# Eighteen Positions in Question: A Nanobody on the Helical Face of UDP-N-acetylglucosamine Kinase

The target is UDP-N-acetylglucosamine kinase from Simonsiella muelleri, an enzyme that transfers phosphate to a nucleotide-linked sugar. The sequence used here may be one domain of the full protein.

Target sequence: MQKFILLRGHQGSGKSTFASEKIAEFQNAYPQAKIYHIENDKELTDANGMYQFNTEKLAAAQQKGMATLKNALKFGQQNQTTNILIINSNTNQKANACRTLLDLANKYGFKTEVYRLHNFYPNLHRVPEHEVLAAYHRLNQNRVRNEIHVPATCPISAEQQAEIDEMEKFQAA

The binder is a nanobody, a single antibody domain that meets its target mostly through three loops, CDR1, CDR2 and CDR3. Residues in both chains are numbered sequentially along the sequences shown, not by an antibody scheme.

Starting nanobody: QVQLQESGGGLVQAGGSLRLSCAASGSILSRYYQTWYRQAPGKQREWVATMLLTGKIDYASSVEGRFTLSRDNAKNTVYLQMNSLKPEDTAVYYCNLNNGFTDYWGQGTQVTVSS

The effects on binding described here, like the structures behind them, are computed from models and have not been tested by experiment.

The site is built mainly from target helices, with a few loop residues such as P128 at its edge. Much of it is acidic: E129, E131, E159, E163 and E166 all carry negative charge. Among them lie greasier or aromatic surfaces, notably A134, M167 and F170, along with H130 and H137, which can both stack and hydrogen bond.

In the starting model, the nanobody's CDR2 lies over the acidic part. Its K56 forms salt bridges with E129 and E159, L52 and L53 add apolar contact, and T50 hydrogen bonds to H130. CDR1 contributes R31 against F170 and Y33 against H130, A134 and M167. CDR3 places F101 against H137, R138 and Q141. Two framework residues, Y37 and W47, also reach the site.

Each round makes one mutation in the best design so far, called the reference. The starting nanobody is the first reference.

1. Round 1 tests T54I in CDR2. The mutant ranks level with the reference, which stays in place. T54 touches A162 and E163 of the target and hydrogen bonds to E163 through both its backbone and its side chain. I54 keeps the backbone bond and gives up the side-chain one, while adding contact with E166. A likely reading is that the extra apolar contact offsets the lost polar one.

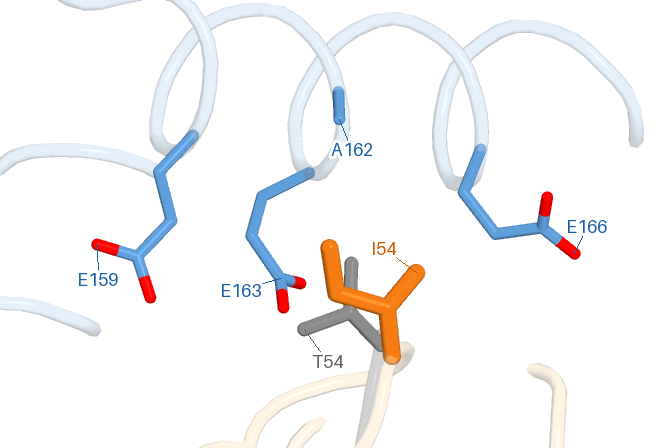
Close-up of T54I, with the old side chain in gray, the new one in orange and target residues E159, A162, E163 and E166 in blue. Only one of the repeated predictions is pictured each time, with dashes for its possible hydrogen bonds; the discussion ignores those that don't recur across predictions.

2. Round 2 turns to CDR3 with G100L. Predicted affinity is essentially unchanged, and the reference is kept. G100 has no side chain to offer, but its backbone hydrogen bonds to R138. L100 loses that bond and lies against A134, H137 and M167 instead. The whole pose shifts: F101 loses its contacts with H137, R138 and Q141, while L52 gains contact with E129, and the side chain of D58 hydrogen bonds to that residue's backbone. Gains and losses apparently balance.

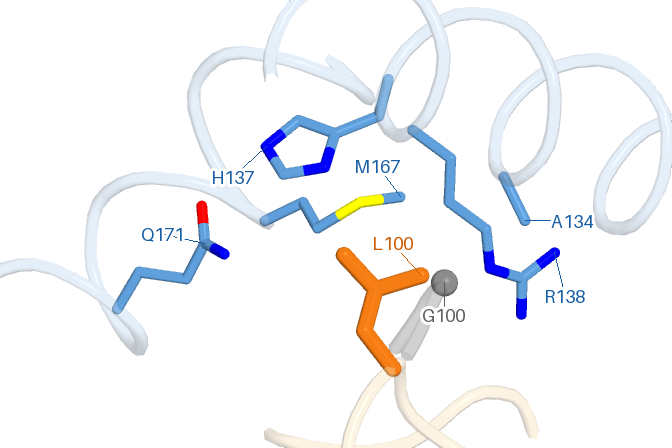
Close-up of G100L, with target residues A134, H137, R138, M167 and Q171.

3. Round 3 tries K56T in CDR2. The mutant ranks far worse, so the reference stands. K56 bridges two target acids, E129 and E159, and also rests against E159. With T56 the model finds no dependable placement for the nanobody, so there are no new contacts to read. The probable cause is the loss of a positive charge where the target is strongly negative.

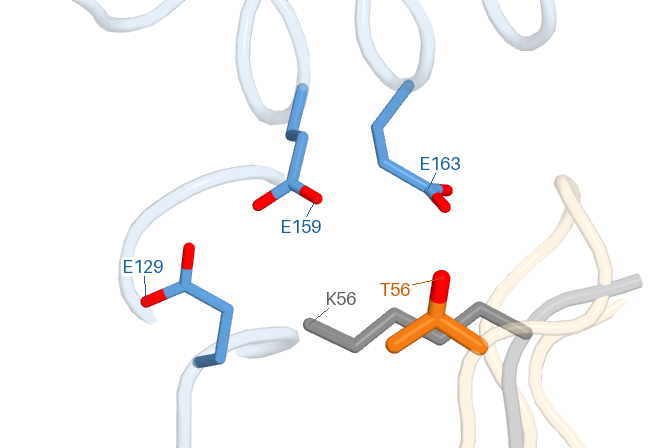
Close-up of K56T, with target residues E129, E159 and E163.

4. Round 4 makes N99D in CDR3. This version ranks higher and becomes the new reference. N99 only grazes H137, M167 and Q171, whereas the backbone of D99 hydrogen bonds to Q171. That bond may account for the gain, but the contacts assign no direct role to the new acidic side chain, so why aspartate in particular helps remains open.

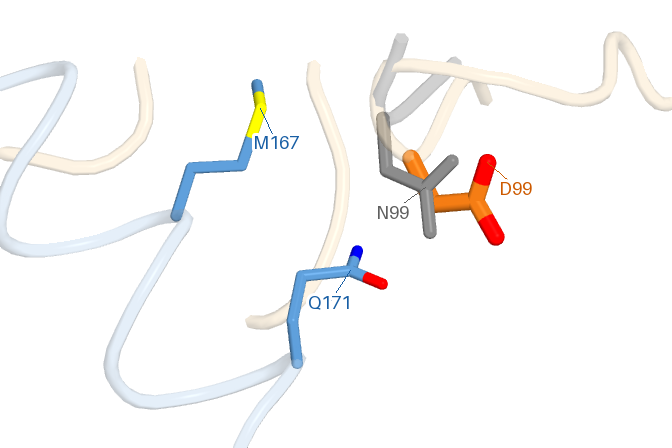
Close-up of N99D, with target residues M167 and Q171.

5. Round 5 returns to the same position with D99F. It falls far behind in the prediction and is not carried forward. F99 does reach M167 and F170, an apparently suitable greasy pair, but the backbone bond to Q171 disappears. Y37 also loses its hydrogen bond to H130, and F101 its contacts with H137 and Q171. The large ring probably costs more by disturbing its neighbors than it earns itself.

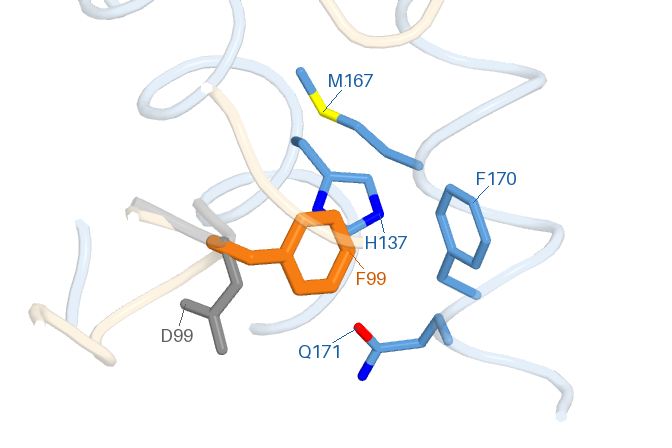
Close-up of D99F, with target residues H137, M167, F170 and Q171.

6. Round 6 places a positive charge in CDR2 with L52R. Predicted affinity falls sharply, and the reference remains. L52 nestles against H130 and E163. R52 touches E129 and E163 but leaves H130, and K56 loses its salt bridge to E129. Y33 gains a hydrogen bond to E163, and D58 is no longer close to E129, yet neither change rescues the design. Opposite charge alone seems a poor substitute for the compact apolar side chain here.

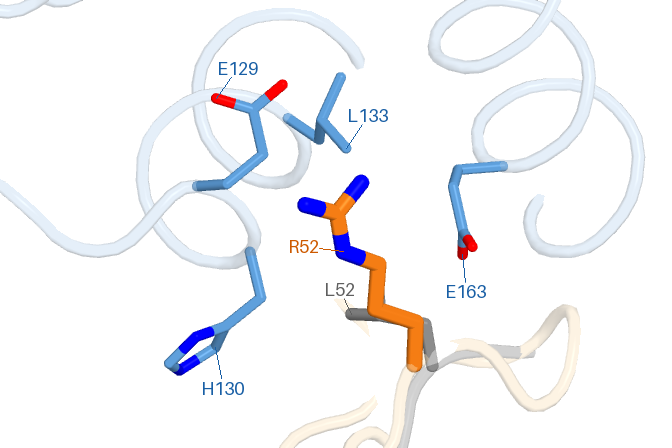
Close-up of L52R, with target residues E129, H130, L133 and E163.

7. Round 7 shortens a CDR1 side chain with R31S. The mutant ranks far worse and is set aside. Both R31 and S31 are modeled in contact with F170, so the list of contacts does not show the difference. Serine is much smaller and uncharged, and the loss of arginine's long side chain is a plausible reason.

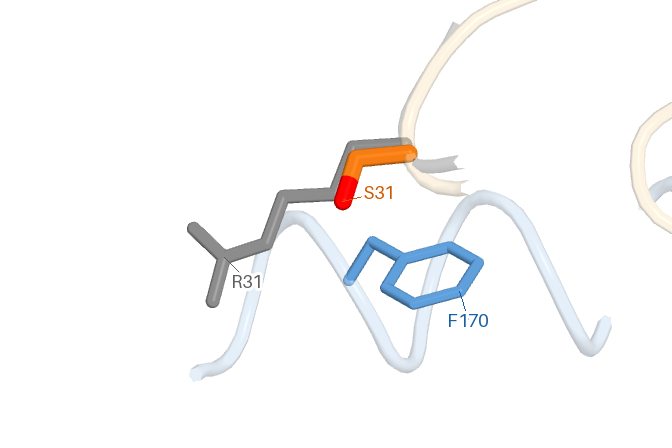
Close-up of R31S, with target residue F170.

8. Round 8 changes D58I in CDR2. It comes out behind in the prediction, by a plain margin, and the reference holds. D58 sits near E129, a target residue of the same charge, so removing the acid might look helpful. I58 indeed lies against E129, and W47 gains contact with H130. These contacts do not explain the poorer rank.

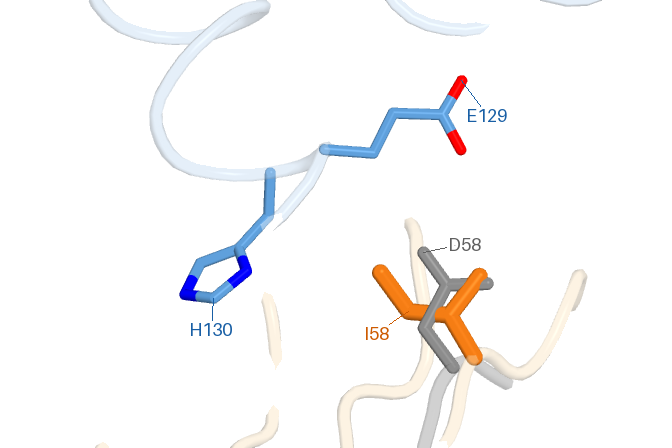
Close-up of D58I, with target residues E129 and H130.

9. Round 9 gives position 31 of CDR1 another small side chain, through R31V. Its predicted affinity drops steeply, and the design is not adopted. Where R31 lies against F170, V31 leaves the model without a trustworthy pose. Valine is apolar and serine polar, but both lack arginine's length and charge, so one or both of those features probably matter here.

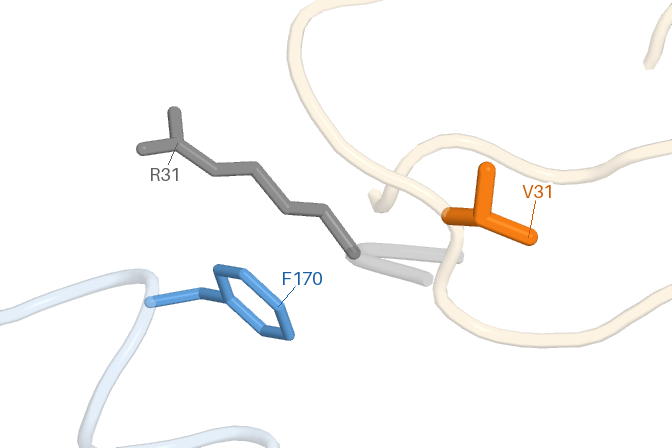
Close-up of R31V, with target residue F170.

10. Round 10 moves one residue along CDR1 to S30I. The result is a tie, and the reference is retained. S30 sits at the margin, only just within reach of F170. I30 makes fuller contact with that ring, as an apolar side chain can, but the added contact brings no predicted benefit.

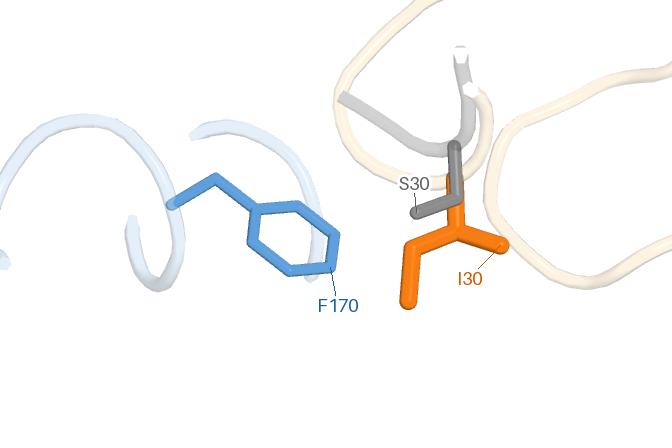
Close-up of S30I, with target residue F170.

11. Round 11 enlarges a CDR2 side chain with L52W. The mutant ranks far lower, leaving the reference unchanged. L52 fits against H130 and E163; with W52 no reliable arrangement of the two proteins emerges. Tryptophan is apolar enough for such a place but much bulkier than leucine, so crowding is the likely problem.

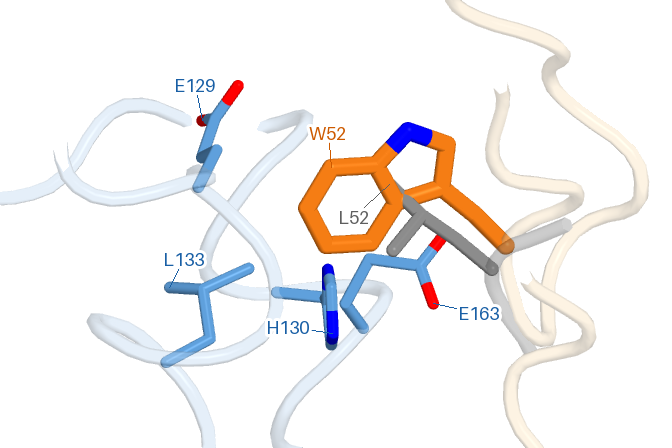
Close-up of L52W, with target residues E129, H130, L133 and E163.

12. Round 12 substitutes T50K, also in CDR2. It ranks much worse than the reference, which is kept. T50 both touches H130 and hydrogen bonds to it. With K50 the modeled complex cannot be placed with confidence. Lysine is longer and charged, and probably does not fit the space that threonine fills beside H130.

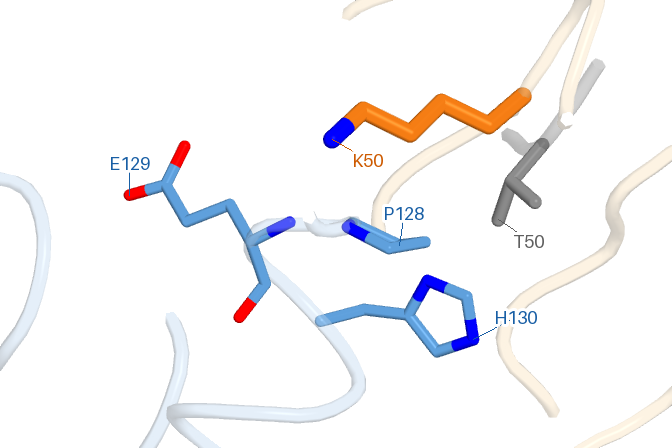
Close-up of T50K, with target residues P128, E129 and H130.

13. Round 13 replaces an aromatic residue of CDR1 through Y33R. A large predicted loss follows, and the mutation is dropped. In the reference, Y33 lies against H130 and M167. R33 yields no credible pose, despite the acids nearby. The loss of the aromatic ring from this partly greasy spot is a reasonable explanation.

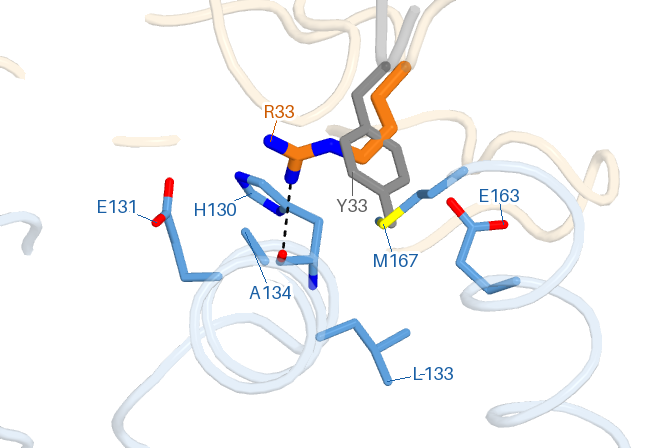
Close-up of Y33R, with target residues H130, E131, L133, A134, E163 and M167.

14. Round 14 keeps a ring at the same position with Y33F. Ahead of the reference in the prediction, this design takes its place. F33 makes the same contacts as Y33, with H130 and M167. The only chemical change is the loss of a hydroxyl that had no hydrogen bond to the target in the reference, so shedding an unpaired polar group may be what helps.

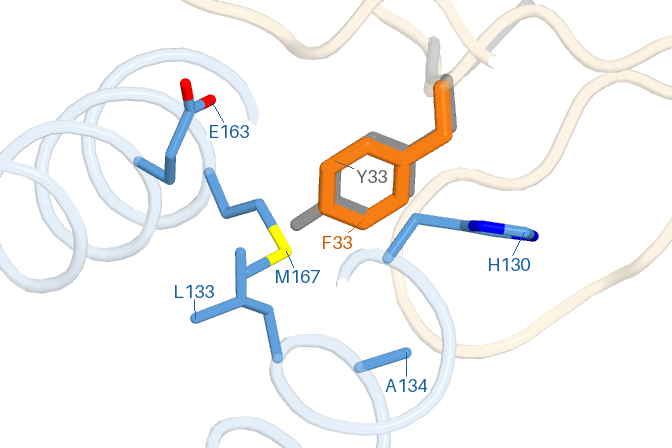
Close-up of Y33F, with target residues H130, L133, A134, E163 and M167.

15. Round 15 makes the subtlest change at position 52 of CDR2, L52I. Even so, it ranks far worse, and the reference stays. Isoleucine has the same atoms as leucine but branches closer to the backbone. I52 still touches E163 but no longer H130, which suggests that the shape of the side chain matters here as well as its greasiness.

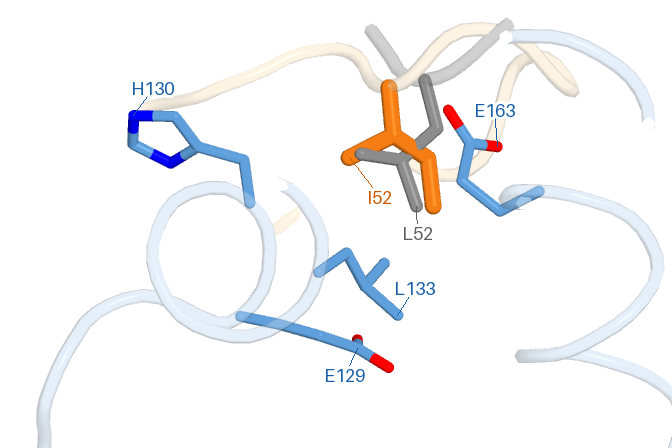
Close-up of L52I, with target residues E129, H130, L133 and E163.

16. Round 16 exchanges one positive charge for another with K56R in CDR2. The two designs rank about equally, so the reference is not replaced. R56 preserves the salt bridges to E129 and E159 and adds one to E163. The extra bridge gives no visible advantage, perhaps because lysine already meets the main need for positive charge.

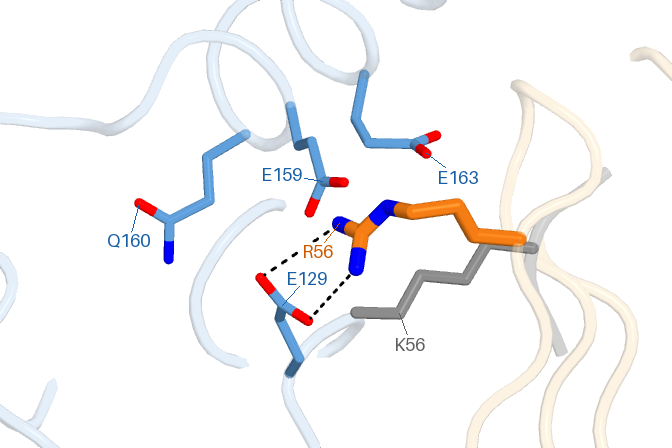
Close-up of K56R, with target residues E129, E159, Q160 and E163.

17. Round 17 revisits position 54 in CDR2 with T54H. No real change in rank results, and the reference carries on. H54 retains T54's contacts with A162 and E163 and both hydrogen bonds to E163, then adds contact with E166, while L53 gains contact with E163. The larger side chain is evidently accommodated, but its additional contacts do not register as a gain.

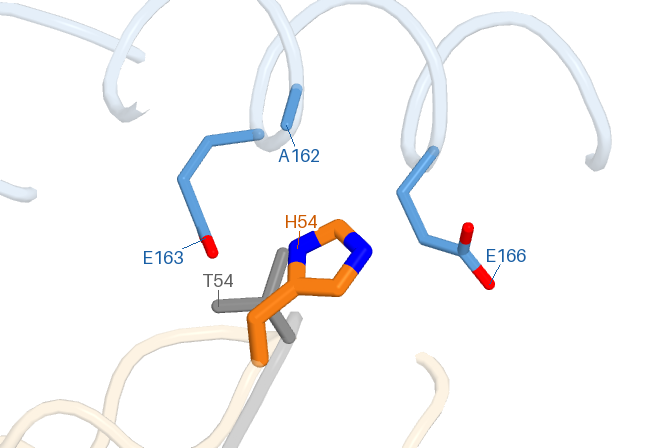
Close-up of T54H, with target residues A162, E163 and E166.

18. Round 18 puts an aromatic residue at the edge of CDR1 with S30Y. It ranks on a par with the reference, which therefore stays. Y30, like S30, comes only marginally near F170. Its ring finds no substantial new contact in the model, in keeping with the flat result.

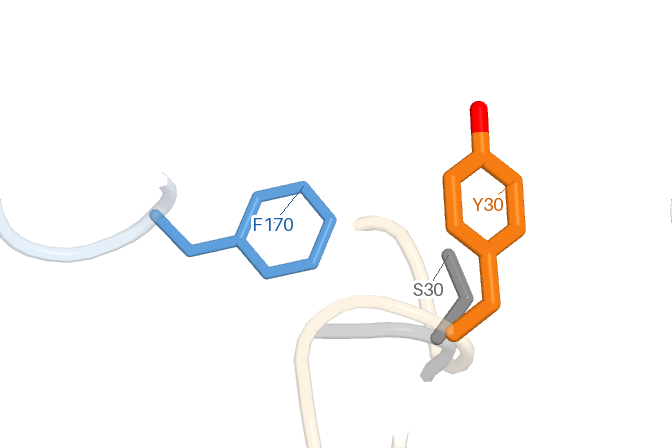
Close-up of S30Y, with target residue F170.

The best design overall is the reference set in round 14. It carries two mutations, N99D and Y33F, each of which ranked better when added alone to the reference of its time. Together they place it far ahead of the starting nanobody in the prediction, with a confidently modeled interface.

Final nanobody: QVQLQESGGGLVQAGGSLRLSCAASGSILSRYFQTWYRQAPGKQREWVATMLLTGKIDYASSVEGRFTLSRDNAKNTVYLQMNSLKPEDTAVYYCNLNDGFTDYWGQGTQVTVSS

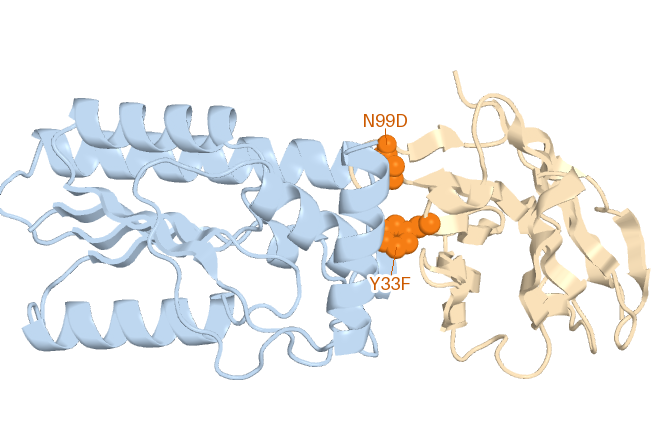
The whole final complex, with the target in pale blue, the nanobody in pale orange and the side chains that differ from the start shown as orange spheres.

## What this target wants from a binder

The predictions favor a binder that answers the target's acids with a well-placed positive charge and fills the spaces between them with side chains of the right shape. At position 56, lysine and arginine serve equally well against E129 and E159, while threonine fails. More positive charge is not automatically better: arginine at 52 or 33 and lysine at 50 all rank far worse.

Position 52 is the most exacting. Leucine suits the place beside H130 and E163; isoleucine, tryptophan and arginine each cost a great deal. Position 50 favors the small, hydrogen-bonding threonine over lysine, the only alternative tried.

In CDR1, position 33 wants an aromatic ring against H130 and M167, with phenylalanine preferred to tyrosine. Position 31 favors arginine beside F170 over serine or valine, though whether length or charge matters more is unresolved.

In CDR3, position 99 prefers aspartate to asparagine and does badly with phenylalanine. A backbone hydrogen bond to Q171 accompanies the preferred residue, but the part played by its charge is unclear. At position 58, aspartate outranks isoleucine despite its nearness to E129, a warning against removing a like charge on principle.

Positions 30 and 54 are tolerant: neither isoleucine nor tyrosine at 30, nor isoleucine nor histidine at 54, shifts the ranking. Leucine at 100 also ranks level, but it moves the pose. Added contacts at such places look like a weak route to improvement. The predictions instead favor protecting L52, K56, T50 and R31, keeping the ring at 33, and avoiding bulk or charge that displaces them.